Engineer: The target is an RNase H type-1 domain-containing protein from Nitrososphaerota. The site is mostly strands and loops, with a short stretch of helix.

Target sequence: MIRYGVRLSSITIDADGSPSGYIAWYNHSTGEPGIKILRPPARNEKYGVQRMEMLAIYFAIVKNQRQISMLASSQKRKQIVVNIRSDSKTCIEQLQGISKVRDAVLQRICTSIRKLLDRMPYMIIFNYLERARNHAGLLLERRRRKEIEEDLMHRYQKQYYYSSASGFMMMNHYYSGSLATA

Starting minibinder, 70 residues: EIWSAFEDGDLTEEETKEIEKAFKDLIESPDADQPSPPEKQEYLAKKFKDYEVVVSISIDGWTVFTFKKK

Structure prediction before any mutation:
């Protein structure tokens, strides 16, 4: 076993997707999180979860392009490392070129990721990260818990409004906004 | 600045030189003509198919390339 260490400035970004259509990323270099709500896959959709995981990686790169560019501009010869981590071993291996992409939608997402990387003359690495260590996954759990609590509070307010006044307009506004895509 | 460590005695001098050359070509080459990031990953996977190649970042901020025989 041989190891080579190089002093390079780096950005490490975690990504996670979920069956609920929520995707997240976390930039360890800036401490900045991000969450996006996509249309959830159908429960019987063969590649639905993998598509969410791959989209999370795509948006992790897109939403951090400015920070990557700024770091690179500050370095001699733009020698930086962008470390993209996911708990989807399949997605990581597909992006590394080790595993074949069979799904047409996944192929289009991978192509879009590679087009982004073609504009980035930096070292981009894709690494597997165990689920327990994925900060993006922790953000999705925290967000889901917060939304459950807010839904319970809204349900109590709706009960009050129905008993004393009509509250159906607030209810319609709440449901219409929950599935928007970028 | 480059740091190196060798833990496995199974590698020949020629294997070590080949890995070191490929590493330098990938990392330290002048910037204008470097392959795209996906091409760099594909290059490493194809050139060193007999090795598991892992890239990590140490606590001290080193980017560490680990080459382990399969």
């Amino acid at each position: 076993m041989i190891r080579y260490g190089v002093r390079l400035s780096s950005i490490t970004i975690d990504a996670d997707g979920s069956p609920s259509g929520y995707i997240a990323w976390y930039n360890h270099s800036t401490g900045e999180p991000g969450i996006k709500i996509l249309r959830p896959p159908a429960r019987n959709e063969k590649y639905g979860v993998q598509r969410m995981e791959m989209l999370a990686i795509y948006f992790a790169i897109v939403k951090n392009q400015r920070q990557i560019s700024m770091l690179a501009s500050s370095q001699k010869r733009k020698q930086i490392v962008v470390n993209i981590r996911s708990d989807s071993k399949t997605c990581i291996e597909q992006l590394q070129g080790i595993s074949k992409v069979r799904d047409a939608v996944l192929q289009r997402i991978c192509t879009s990721i590679r087009k982004l990387l073609d504009r980035m003359p930096y070292m981009i690495i894709f690494n597997y990260l165990e689920r327990a260590r994925n900060h993006a996954g922790l953000l999705l759990e925290r967000r889901r818990r917060k939304e459950i609590e807010e839904d319970l509070m809204h349900r109590y307010q709706k009960q009050y409004y129905y008993s004393s006044a009509s509250g159906f307009m607030m209810m319609n506004h709440y449901y219409s906004g929950s599935l928007a895509t970028a | 600045e480059i740091w190196s460590a060798f833990e496995d005695g199974d590698l020949t001098e020629e294997e070590t030189k080949e890995i070191e050359k490929a590493f330098k070509d990938l990392i330290e080459s002048p910037d204008a003509d470097q392959p795209s990031p996906p091409e760099k990953q594909e290059y490493l996977a194809k050139k060193f198919k007999d090795y598991e190649v892992v890239v990590s970042i140490s606590i001290d901020g080193w980017t560490v390339f680990t080459f382990k025989k399969k």

Analyst: Every structure and outcome here is computed from models of the interface, and none is measured.

Engineer: The first step is T66Y, in the binder's third strand. Is this variant predicted to bind the target worse?

Analyst: Yes, worse. Neither version settles into a reliable pose, so no contacts explain the difference. The start remains the parent, meaning the best design so far, on which each step builds.

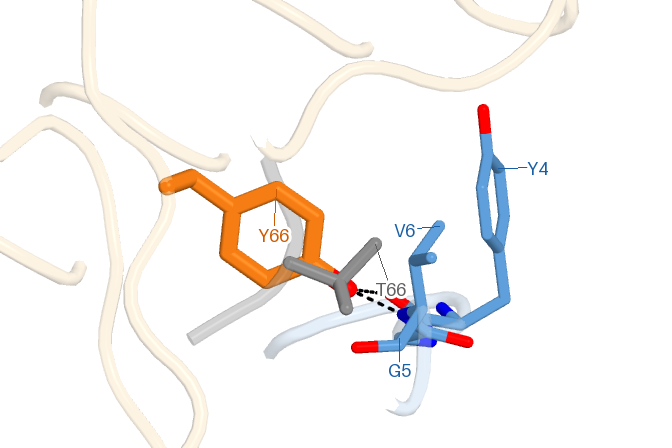
T66Y with target Y4, G5 and V6, showing the old side chain in gray, the new in orange and target residues in blue. Dashes in these pictures mark polar contacts in a single prediction; the description keeps to bonds found in a majority of the models.

Engineer: Does P38K, in the second helix, leave less predicted affinity than the parent has?

Analyst: No, it holds far more and becomes the parent. A defined pose appears, with binder K38 hydrogen-bonding to the backbone of target L117 and M120 and resting against P121, Y122 and M123. Lysine's amino group probably suits the carbonyls exposed where the target helix ends, whereas proline has no hydrogen to donate.

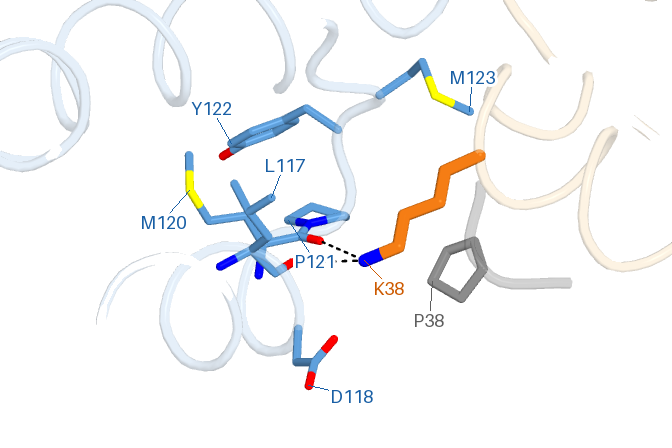
P38K with target L117, D118 and M120 through M123.

Engineer: Does W62S, in the third strand, make the modelled association less stable?

Analyst: Yes, far less stable. Binder W62 covers target G5, V6 and R7, and with serine the placement becomes uncertain. Glycine leaves the target backbone accessible to a broad ring, which small, polar serine presumably cannot replace.

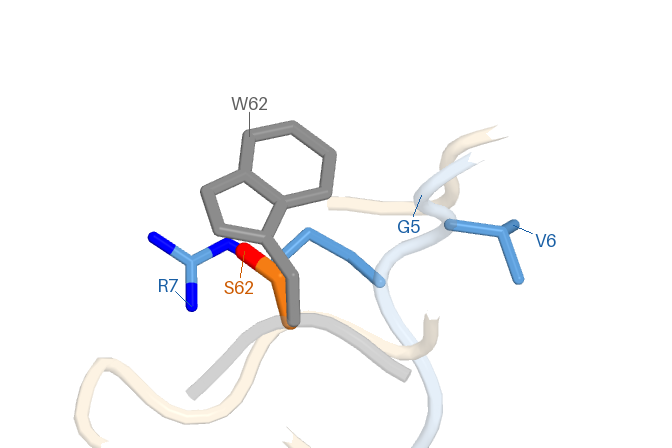
W62S with target G5, V6 and R7.

Engineer: Would F6M in a loop, with F65I in the third strand, be expected to mature affinity?

Analyst: No, predicted affinity erodes sharply. Binder F6 touches target I2, while binder F65 pairs backbones with target Y4 and leans on V6. The variant has no dependable pose. Both replacements are hydrophobic, so shape may matter, though either change could be responsible.

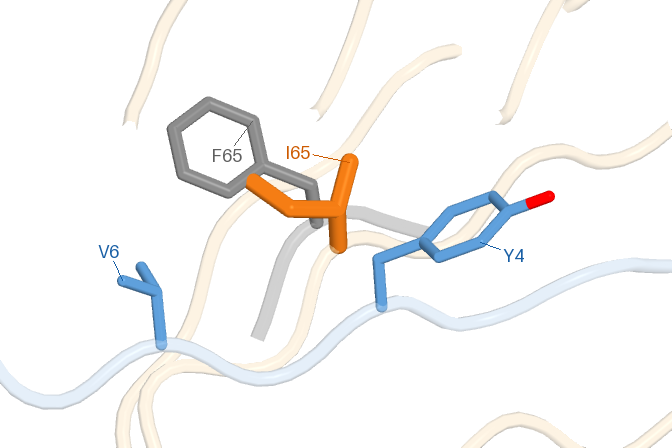
F65I with target Y4 and V6.

Engineer: Is the variant with T16V, in the first helix, a stronger predicted binder than the parent?

Analyst: No, weaker. Threonine and valine both touch target I2. Elsewhere, binder F65 gains target M123, but binder D8 loses target M1, and binder Q34 loses its packing and hydrogen bond with target Q79. The cost may lie in those indirect shifts.

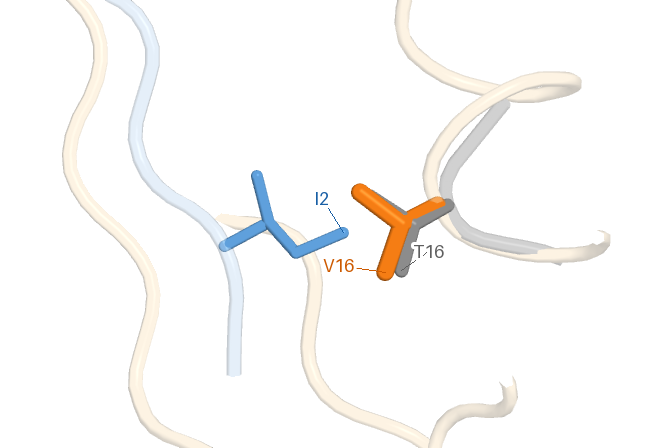
T16V with target I2.

Engineer: What do E1H, at the binder's amino terminus, and W62Q do to binding?

Analyst: They greatly weaken predicted binding. Binder E1 only grazes target G5, V6 and R7, the patch under binder W62, and the variant cannot be placed reliably. Given the serine result, losing the ring is the likelier cause, although the histidine may contribute.

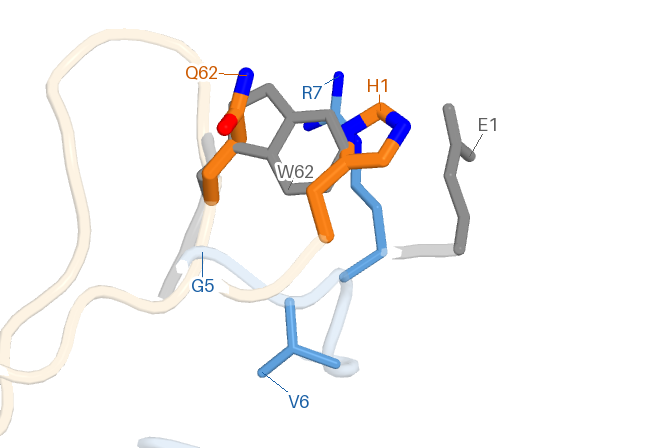
W62Q and E1H with target G5, V6 and R7.

Engineer: Is the variant with K40E, in the second helix, expected to bind worse?

Analyst: Yes, far worse. Binder K40 hydrogen-bonds to target Q79, and glutamate leaves no clear pose. It reverses the charge and cannot donate that bond, and either effect could explain the loss.

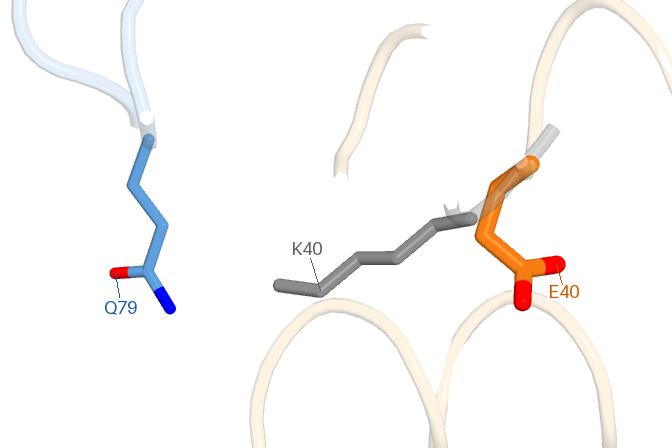
K40E with target Q79.

Engineer: With E20M in the first helix, plus K38F, does the variant retain less computed affinity than the parent?

Analyst: Yes, much less. Binder E20 lies against target Y4, and binder K38 bonds to the backbone of target L117 and M120. No trustworthy pose survives the changes. Phenylalanine's ring cannot make those bonds, a plausible cause that this step cannot separate from E20M.

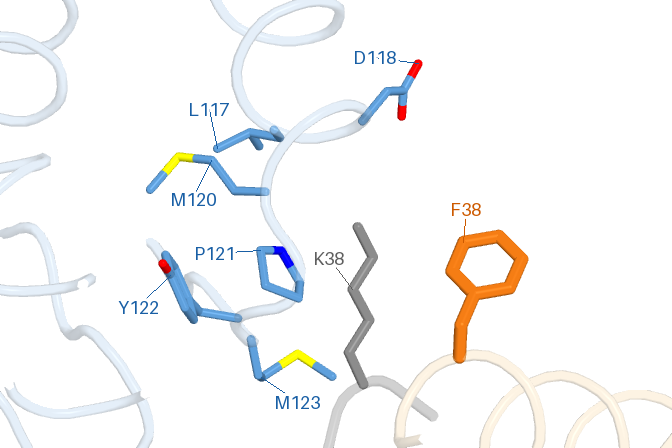
K38F with target L117, D118 and M120 through M123.

Engineer: Do P37D and K38P, neighbours in the second helix, make the predicted association less stable?

Analyst: Yes, much less stable. Binder P37 nestles among target L8, Q79, V81 and M123, a mostly hydrophobic patch that probably disfavors aspartate's charge. K38P also removes the lysine's hydrogen bonds, and the variant lacks a convincing pose.

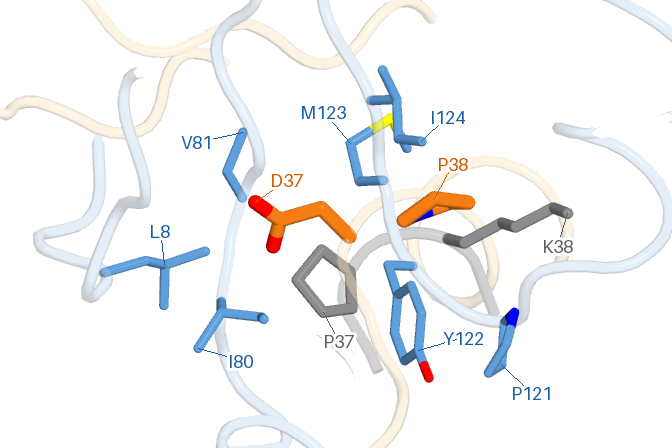
P37D and K38P with target L8, I80, V81 and P121 through I124.

Engineer: Would F6G with P37D count as affinity-maturing in the predictions?

Analyst: No, predicted affinity erodes badly. The pose becomes uncertain even with binder K38 present. Glycine removes the ring that meets target I2, and aspartate again replaces the proline beside target L8 and V81. Neither change is isolated, so their shares are unknown.

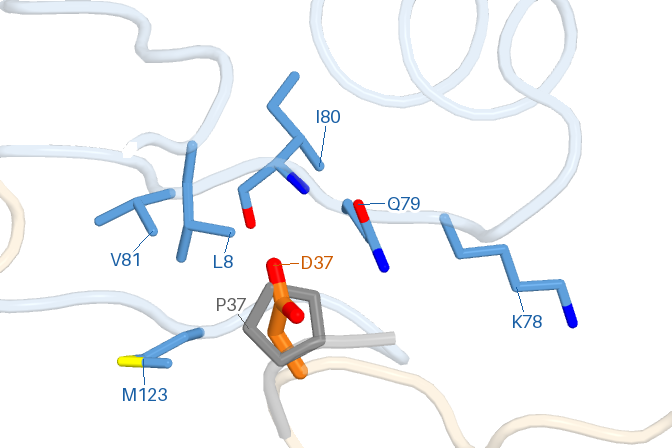
P37D with target L8, K78 through V81, and M123.

Engineer: Do S4K in the first strand and S56A in the second give a stronger predicted binder than the parent?

Analyst: Yes, stronger, and both carry forward. Binder S4 rests on target Y4, whereas K4 makes a backbone-to-backbone hydrogen bond with target G5. Binder position 56 only brushes target I125 either way. Binder F6 gains target G5, binder F23 gains target V6, and binder E20 hydrogen-bonds to target Y4, while binder W3 and D8 lose target G5 and M1, respectively. The strands may pair better, though lysine's role would be indirect, since the bond uses its backbone.

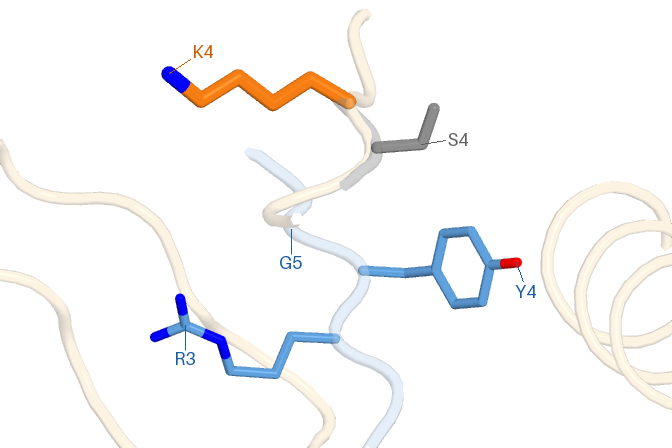
S4K with target R3, Y4 and G5.

Engineer: What does reverting with K4S, alongside the loop change L11E, do to binding?

Analyst: It weakens modelled binding greatly. The binder adopts a different pose, where its S4 bonds to the backbone of target R3, G5 and V6, in place of K4's bond to G5. Binder L11 only skims target I2, while E11 forms a salt bridge with target R7. Attractive individual contacts need not add up to a better interface.

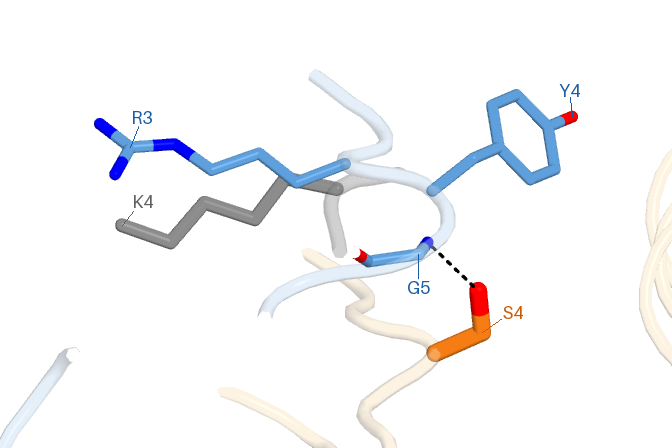
K4S with target R3, Y4 and G5.

Engineer: Is K4S with F6I predicted to bind worse?

Analyst: Yes, worse. Binder position 4 trades its bond to target G5 for contact with Y4. In this parent, binder F6 pairs backbones with target R3 and lies along R3, Y4 and G5, but isoleucine scarcely reaches target I2. Binder W3, A5 and E20 also lose interactions with target Y4, suggesting that the two changes loosen this edge.

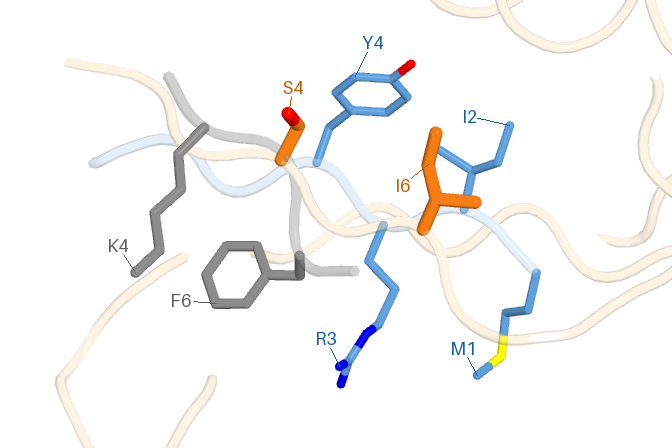
F6I and K4S with target M1, I2, R3 and Y4.

Engineer: With E7D in a loop and T63I in the third strand, does the variant retain less predicted affinity?

Analyst: Yes, it retains less. Binder E7 hardly meets target R3, while D7 forms a salt bridge with it. Binder I63 keeps threonine's backbone bond to target V6 and contact with L8, and adds V81. However, binder I57 loses target V81 and N83, so the bulkier side chain may displace a useful neighbour.

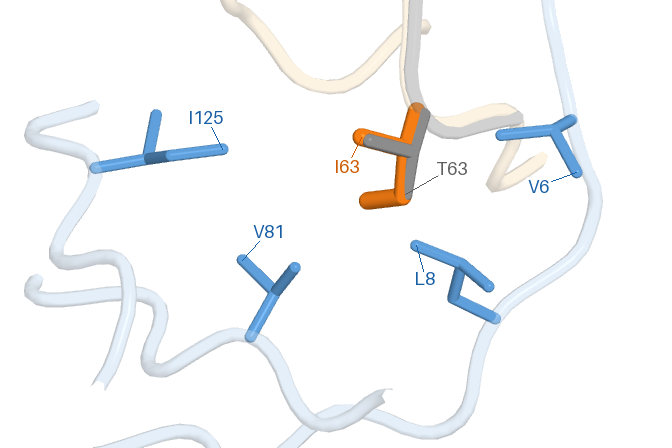
T63I with target V6, L8, V81 and I125.

Engineer: Do L11E and the reversion A56S make the modelled association less stable?

Analyst: No, it becomes more stable, and both changes are kept. Where binder L11 only skims target I2, E11 hydrogen-bonds to the backbone of target M1 and lies against M1 and I2. Binder position 56 still just brushes target I125. Binder F6 loses target G5, and target Y4 loses its contact with binder I19 and its hydrogen bond with binder E20. Glutamate may suit the target's amino terminus, but it is not isolated here, and its result alongside K4S suggests that any benefit depends on context.

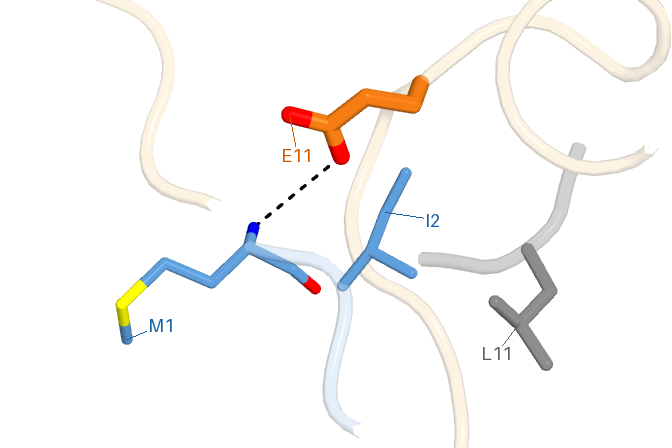
L11E with target M1 and I2.

Engineer: Which design ranks best overall?

Analyst: That last variant, which differs from the start by S4K, L11E and P38K. It has a confidently modelled interface and is predicted to bind far better than the start.

Final sequence: EIWKAFEDGDETEEETKEIEKAFKDLIESPDADQPSPKEKQEYLAKKFKDYEVVVSISIDGWTVFTFKKK

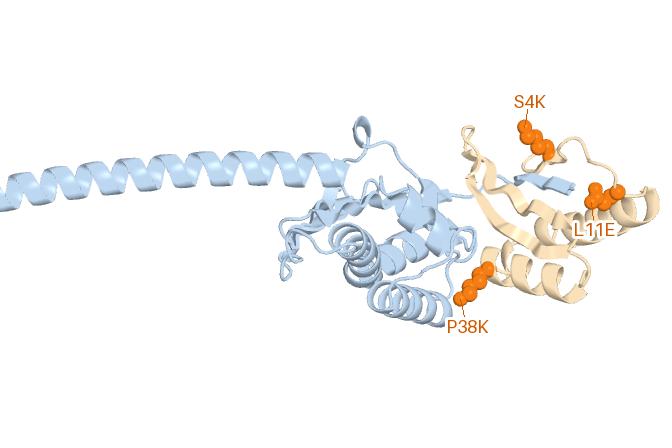
The whole final complex, with the target pale blue, the binder pale orange and side chains that differ from the start as orange spheres.

Engineer: What does this target want from a binder?

Analyst: The predictions favor backbone pairing along target I2 through R7, supplied by binder I2, K4, F6, T63, F65 and F67. They favor a broad aromatic side chain at binder position 62 and, less certainly, at 6 and 65. In the binder's second helix, they favor lysines as hydrogen-bond donors, K38 for the backbone of target L117 and M120, and K40 for target Q79. Paired changes also support binder K4, E11 beside target M1, and a compact, nonpolar P37 against target L8 and V81.

On the binder, the predictions argue against shrinking W62, reversing the charge of K40, removing the donor at K38, or making T16V. They also suggest avoiding new contacts that cost existing ones, such as those of binder Q34 and I57.